# Fitting a minibinder to the strand and helix of an ACT domain protein

An exposed β-strand beside a helix poses a mixed chemical problem: a partner must satisfy backbone hydrogen bonds, cover nonpolar side chains and accommodate the charges on nearby loops. The target here, an ACT domain-containing protein from Cytophagaceae, presented such a site to a 93-residue minibinder.

Target sequence: MVPTALVSPHGHTVFTVVGFDRVQFVSDVLAAVGAEQTRIAQASFEADGVRSTGQFTVQVTDCRQLAQIDQRLQLARGVIQVTQRAATT

Starting binder sequence: SISEKEVLAEVAAIFNDPNLSPAEKERVAGPKAKKWVLDELKIHLSNSPKVKERFRRAEGVHIKNFEIRQNKSGSTAIRLIVRVDESVYAGAN

Folding the sequences together gives this model.
Amino acid sequence: MVPTALVSPHGHTVFTVVGFDRVQFVSDVLAAVGAEQTRIAQASFEADGVRSTGQFTVQVTDCRQLAQIDQRLQLARGVIQVTQRAATT
Amino acid sequence: SISEKEVLAEVAAIFNDPNLSPAEKERVAGPKAKKWVLDELKIHLSNSPKVKERFRRAEGVHIKNFEIRQNKSGSTAIRLIVRVDESVYAGAN
Repeated sequence: MVPTALVSPHGHTVFTVVGFDRVQFVSDVLAAVGAEQTRIAQASFEADGVRSTGQFTVQVTDCRQLAQIDQRLQLARGVIQVTQRAATT
Repeated sequence: SISEKEVLAEVAAIFNDPNLSPAEKERVAGPKAKKWVLDELKIHLSNSPKVKERFRRAEGVHIKNFEIRQNKSGSTAIRLIVRVDESVYAGAN
């Protein structure tokens, strides 16, 4: 059985990144996402003084690129959780 | 460009001002948050001068669903959504 990658059948994946709210959280997360020449179709940001959350819809057709983005996000300072889901639209 | 800490402090001060209505708070704080997001995208998402310029001019970059909320703890949260048209990445020349 070959795992079907986290890659969306439409070439879009949504990363959700949750971390501690801190100076440069958004910048560090964007640097992690953008380091792989990633094309972002949509980004959302929320910060409340305790937690920061970002959601990034990315155009990725290569599961290797997707895994590298996930790894960079997991290693970013203050990140608590990274999840992925295929975009249905 | 303005730092993330400075933007969040300015927005928090606006939202803690009891003399501003919610609409006035959004009107005053919104442009500051939007400029900061566009600057962050420009800095981090492409080395192409053409793509950077499109982010700078917001050409094909759309700020959507801007919301500023009071959290249950009483703190102020900023939330905004940016949509990026595929044309932003076209050519890269």

Every structure and binding outcome below was predicted by computation, and none was measured.

In the starting model, binder strand 3 paired with the target strand running from A41 to A47, while binder helices 1 and 2 lay against the target helix and the loop before it. Each mutant was compared with the template, meaning the best design up to that point. Target residues are labelled as such, and all others belong to the binder.

## 1. E4R/N47E

E4, in helix 1, hydrogen-bonded to the backbone of target Q24 and V26, while the loop residue N47 grazed target Q37. Predicted affinity was far lower, and no reliable complex emerged. Arginine cannot accept hydrogen bonds as a carboxylate does, which may have mattered, although the mutations were not tested separately.

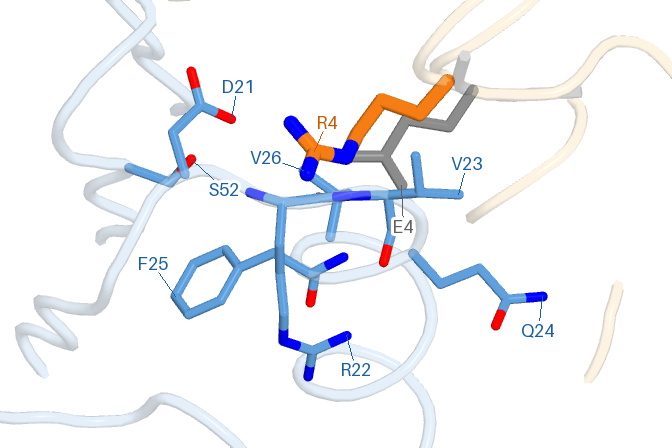
E4R beside target D21, R22, V23, Q24, F25, V26 and S52, with the old side chain gray, the new one orange and target residues blue. Here and below, any dashes link polar atoms that lie close in one sampled model; the text goes by what most predictions agree on, which may be fewer bonds.

## 2. R69T/T76Y

R69, in strand 2, formed a salt bridge with target E46, and T76, in strand 3, lightly touched target A47 and D48. The mutant ranked far lower and could not be placed with confidence. Either the lost charge pair or the bulky tyrosine could have been responsible.

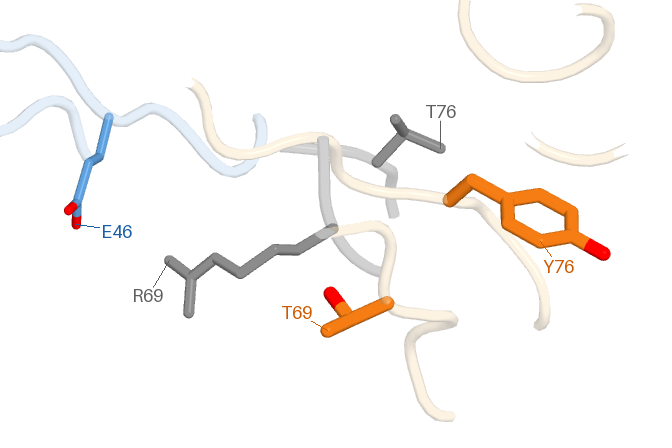
R69T and T76Y, shown with target E46.

## 3. H44R/T76I

H44, in helix 2, rested on target L30 and A31, whereas T76 sat at the fringe of the interface. The predicted effect was strongly negative, leaving the binding mode uncertain. A long, charged arginine plausibly suited that nonpolar patch poorly, but this pair alone could not assign the blame.

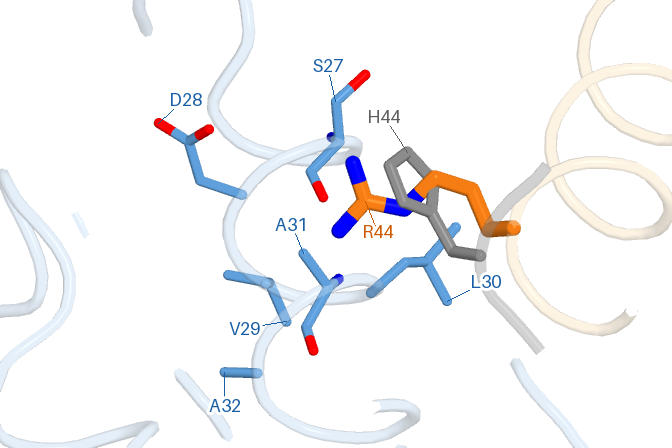
H44R against target S27, D28, V29, L30, A31 and A32.

## 4. L8R/L80M

L8, in helix 1, had no lasting target contact, and L80, in strand 3, paired with target F45 through the backbone. These mutations were expected to enhance affinity, and the mutant became the template.

R8 formed a salt bridge with target D21 and leaned on target V23. M80 kept the backbone pairing and also packed against target F45. Both a complementary charge and a flexible side chain able to fit around an aromatic ring may have contributed.

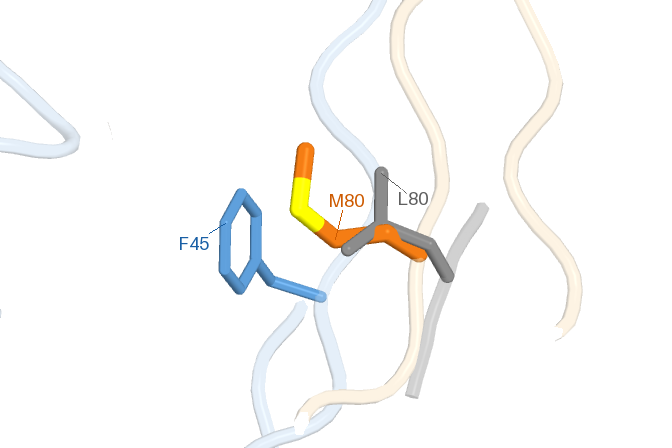
L80M next to target F45.

## 5. E4L/H44W

In the new template, E4 lay near the like charge of target D21 but hydrogen-bonded to the target backbone from Q24 to S27. H44 still covered target L30 and A31. Predicted affinity was much lower, with no dependable pose. Leucine's inability to make those bonds may have outweighed any relief of repulsion, and tryptophan may have been too large.

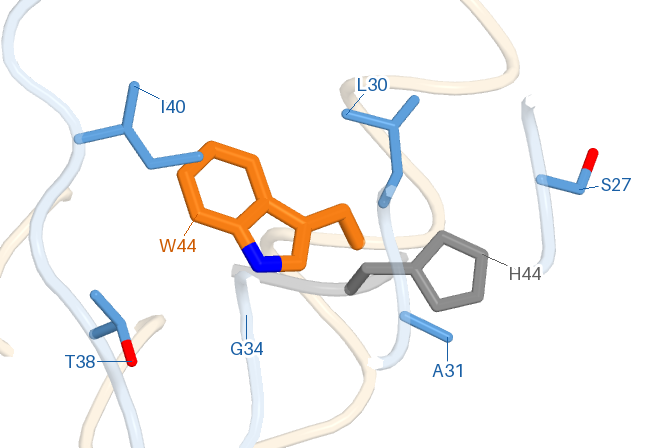
H44W among target S27, L30, A31, G34, T38 and I40.

## 6. R8E/H44R

This pair reversed the charge of R8, the partner of target D21, and replaced the histidine lying on target L30 and A31. It ranked far below the template, and no convincing complex was modelled. Glutamate would probably repel target D21, while a second poor result with H44R added to the suspicion against that mutation.

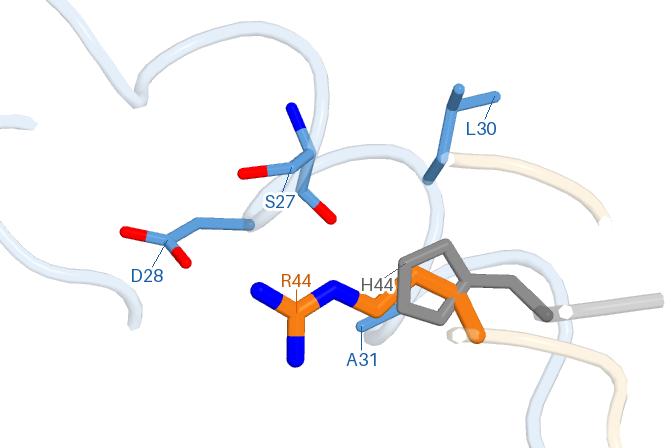
H44R with target S27, D28, L30 and A31.

## 7. V37R/A92E

V37, in helix 2, just reached target F45, and A92, in the terminal loop, brushed target R39. The mutations were expected to reduce affinity sharply, and the binder's position was unresolved. Burying an arginine near target F45 may have cost more than E92 could gain near target R39.

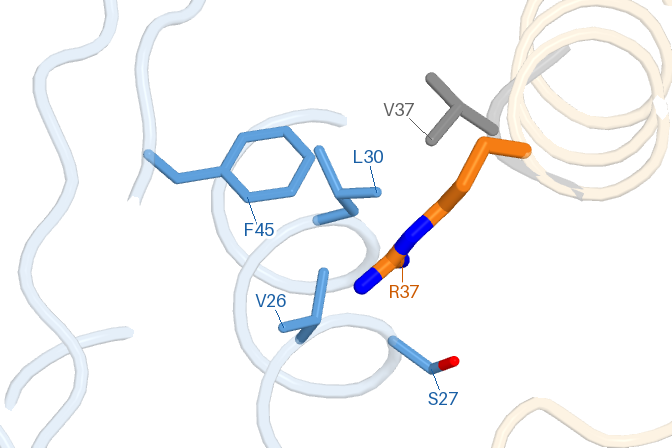
V37R near target V26, S27, L30 and F45.

## 8. L41N/S75E

L41, in helix 2, made marginal contact with target L30, and S75, in strand 3, hydrogen-bonded to the backbone of target D48. The predicted effect was large and negative, with no trustworthy pose. Possible causes were a polar amide in nonpolar surroundings and a new negative charge beside target D48.

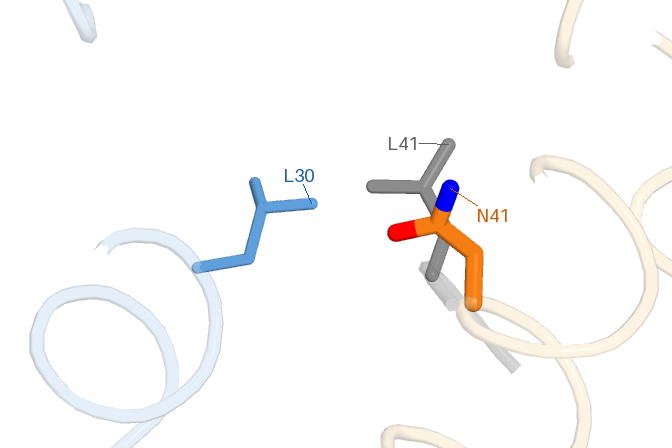
L41N opposite target L30.

## 9. E4Y/Y89S

E4 held the backbone at the start of the target helix. Y89, in the terminal loop, lay against target R39 and I40 and hydrogen-bonded to the latter's backbone. The mutant ranked much lower and lacked a well-defined binding mode. Removing the carboxylate and the aromatic ring together probably loosened separate parts of the interface.

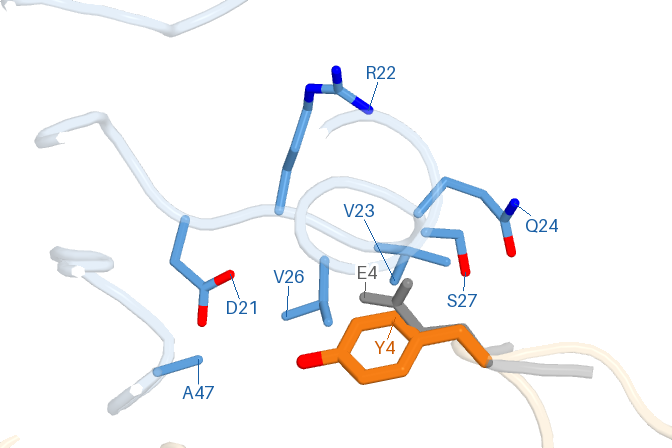
E4Y with target D21, R22, V23, Q24, V26, S27 and A47.

## 10. S75Q/T76S

S75 bonded to the backbone of target D48, and T76 skimmed target A47, D48 and G49. Predicted affinity was essentially unchanged, so the template stayed. Q75 traded the hydrogen bond for packing against target G49, while S76 remained peripheral. This end of the strand apparently tolerated neutral polar replacements.

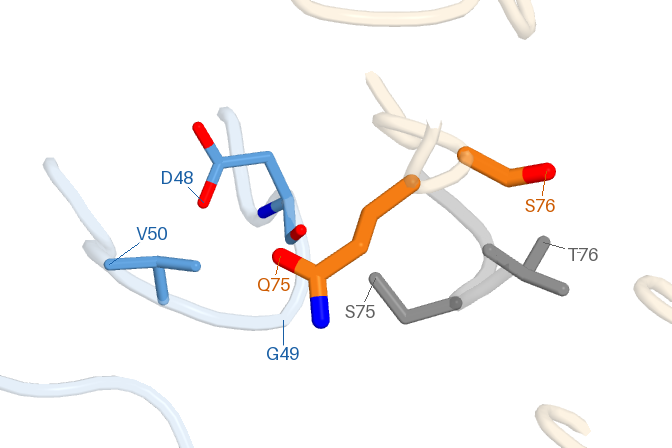
S75Q and T76S beside target D48, G49 and V50.

## 11. R79Y/M80R

In the middle of strand 3, R79 lay along target E46, and M80 met target F45 with both backbone and side chain. Predicted affinity was far lower, and the chains found no reliable arrangement. The pair removed a positive charge from beside an acid and put one against a nonpolar ring, either of which could have been costly.

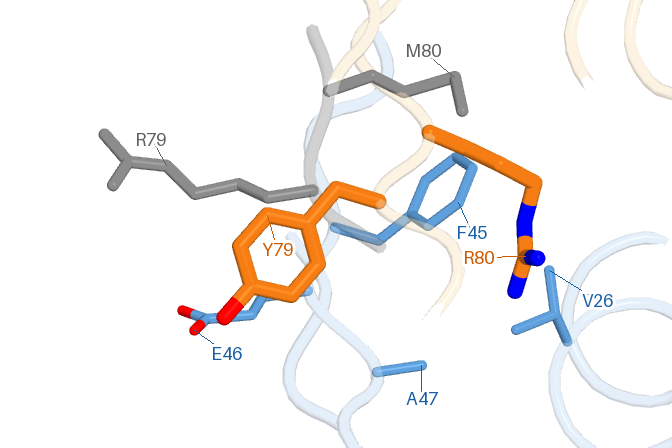
R79Y and M80R with target V26, F45, E46 and A47.

## 12. E40N/T76L

E40, in helix 2, hydrogen-bonded to target S27 and also touched target L30, while T76 only skirted target A47 to G49. A strongly negative effect was predicted, without a credible pose. The shorter asparagine may have failed to reach target S27, though a cost from the leucine could not be excluded.

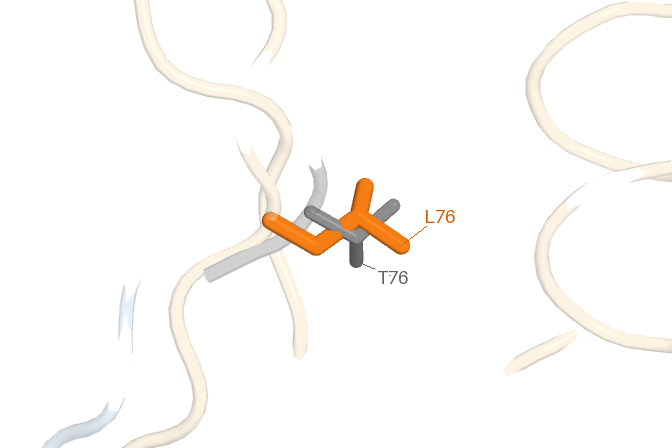
T76L, with no target residue near enough to be drawn.

## 13. L45I/R83Q

L45, in helix 2, sat against target G34 and I40, and R83, in strand 3, hydrogen-bonded to target Q42. The mutant ranked far lower, and its placement was uncertain. The contacts did not readily explain so large a drop, although β-branched isoleucine fits helices less well than leucine and glutamine has less reach than arginine.

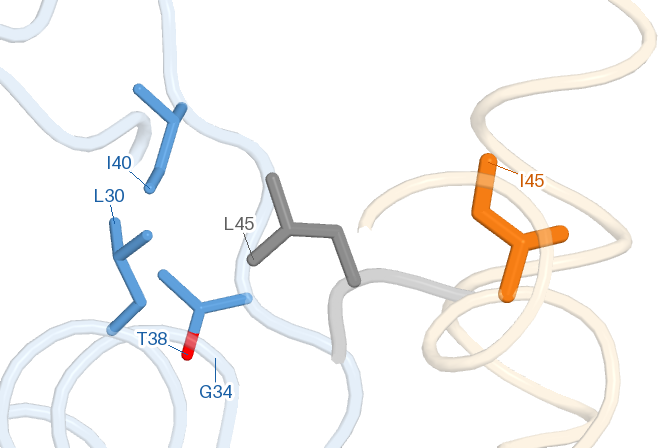
L45I among target L30, G34, T38 and I40.

## 14. W36K/T76I

W36, in helix 2, covered target V26, and T76 had only glancing contact with target A47 to G49. This combination was expected to reduce affinity greatly and gave no settled complex. Exchanging a broad aromatic surface for a charged chain was a plausible cause, though it was not isolated.

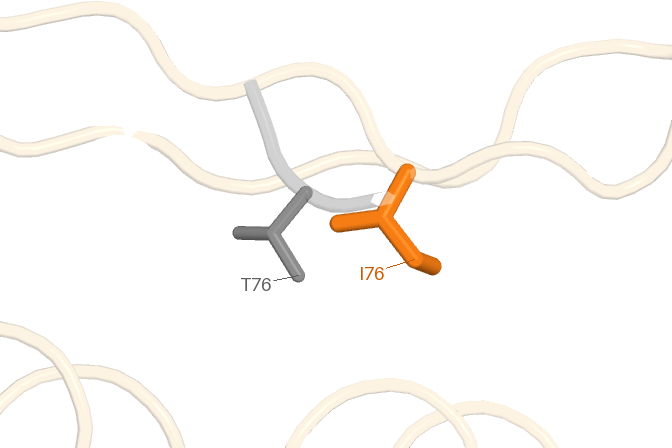
T76I, with no target residue within drawing distance.

## 15. K34M/V82L

K34, in helix 2, made no persistent target contact, and V82, in strand 3, paired with the backbone of target A43. Predicted affinity was lower, and neither mutation was kept.

L82 retained the pairing and added packing against target A43, while M34 stayed out of the interface. Elsewhere, R69 bridged to target E46 and V84 met target I40, but I81 left target Q42. These changes, mostly gains, did not explain the decline.

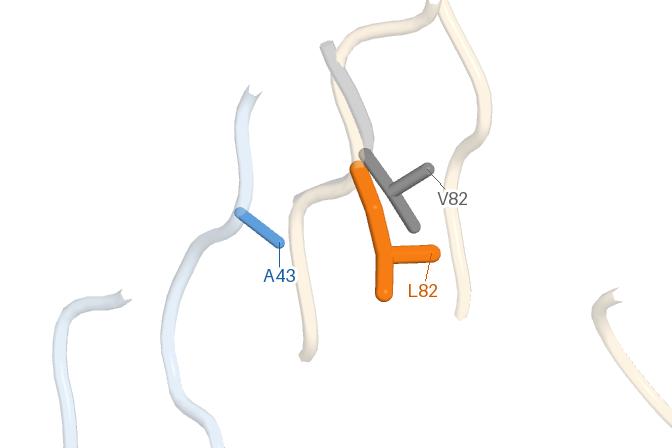
V82L next to target A43.

## 16. L41M/I78V

L41 scarcely reached target L30, and I78, in strand 3, paired with the backbone of target A47. The predicted effect was positive, and both mutations entered the template.

M41 now packed against target L30, perhaps through its longer reach, and V78 preserved the strand pairing. E4 shifted from target V26 to target V23, R69 gained a salt bridge with target E46, and N71 lost a hydrogen bond to target D48. With such scattered adjustments, neither mutation could take sole credit.

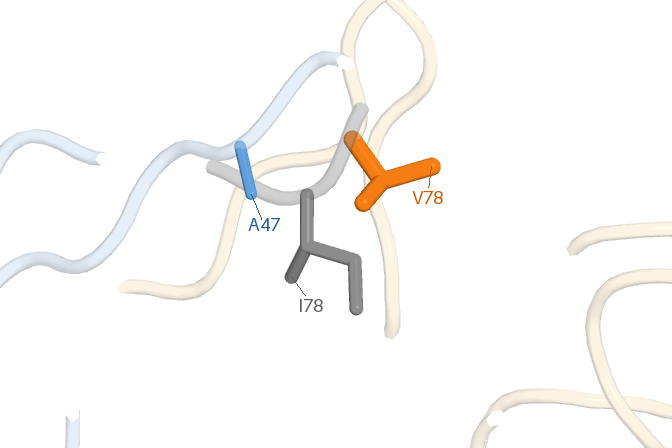
I78V next to target A47.

## 17. R8I/L20M

R8 formed its salt bridge with target D21, bonded to the backbone of target R22 and touched target V23. The loop residue L20 had no regular target partner. The mutant ranked lower and was not carried forward. Neither new side chain engaged the target steadily, and E4 lost its packing against target V23. Loss of the arginine's interactions was the likeliest explanation.

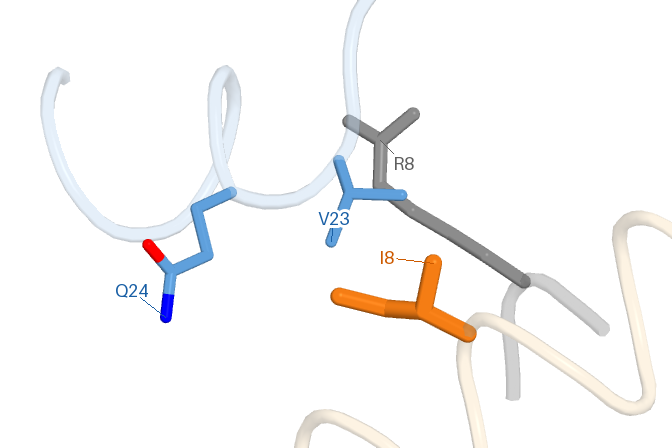
R8I near target V23 and Q24.

## 18. K42A/T76I

K42, in helix 2, had no consistent target contact, and T76 lightly touched target D48. Predicted affinity was far higher, making this mutant the template.

A42 remained off the interface and I76 only brushed target A47 to G49, so direct contacts did not explain the gain. Elsewhere, M80 and V82 picked up packing against target F45, and R69 lost its salt bridge. Alanine favors helices and isoleucine favors strands, so the binder's own fold may have benefited. T76I had also been present in mutants 3 and 14, which pointed to H44R and W36K as the liabilities there, although the templates differed.

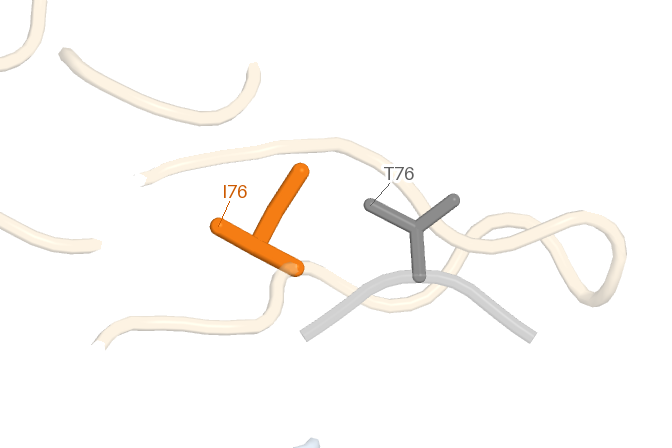
T76I, with no target residue close enough to appear.

## 19. V78Y/R83H

V78 paired with the backbone of target A47, and R83 rested against target Q42. The mutant ranked about level with the template, which was retained.

Y78 added packing against target A47, and H83 hydrogen-bonded to target Q42. R8 gained contact with target V23, as did E40 and H44 with target S27, while S75 lost its bond to target D48. Both positions appeared tolerant, but the extra contacts brought no predicted advantage.

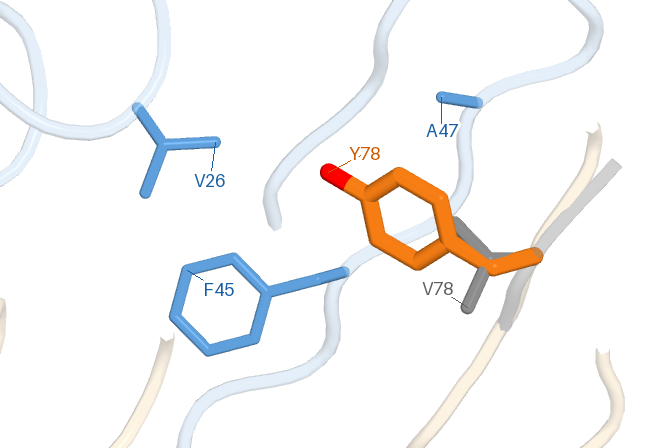
V78Y with target V26, F45 and A47.

## The best design and what the predictions favor

Mutant 18 was the best overall. It carried L8R/L41M/K42A/T76I/I78V/L80M, ranked far higher than the start and had a confidently predicted interface.

Final binder sequence: SISEKEVRAEVAAIFNDPNLSPAEKERVAGPKAKKWVLDEMAIHLSNSPKVKERFRRAEGVHIKNFEIRQNKSGSIAVRMIVRVDESVYAGAN

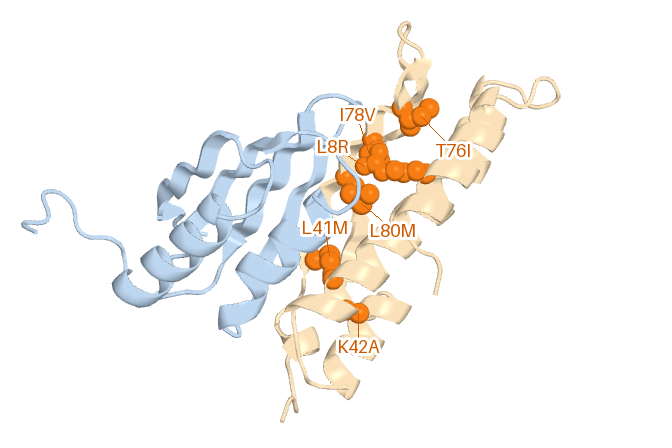
The whole final complex, with the target pale blue, the binder pale orange and side chains that differ from the start as orange spheres.

The predictions favor a binder that extends the target's sheet, with positions 78, 80, 82 and 84 pairing through the backbone with target A47, F45, A43 and A41. Beside this strand, they favor nonpolar cover: V37, M41, M80 and V82 around target F45, M41 and L45 on target L30, and the aromatic W36 on target V26. The compact ring of H44 suits target L30 and A31.

At the rim, the preferred set is a carboxylate at position 4 for the backbone around target Q24, arginine at 8 for target D21, glutamate at 40 for target S27, arginine at 79 beside target E46 and tyrosine at 89 for target R39 and I40. A42 and I76 are favored together despite minimal target contact, whereas the R69 salt bridge appears dispensable.

The predictions argue against charged or polar replacements at 36, 37, 41 and 80, bulkier residues at 44, and acids facing target D21 or D48. Even the conservative L45I and V82L occurred in lower-ranked mutants. Because mutations always came in pairs, these preferences remain inferences, and added contacts alone do not guarantee higher predicted affinity.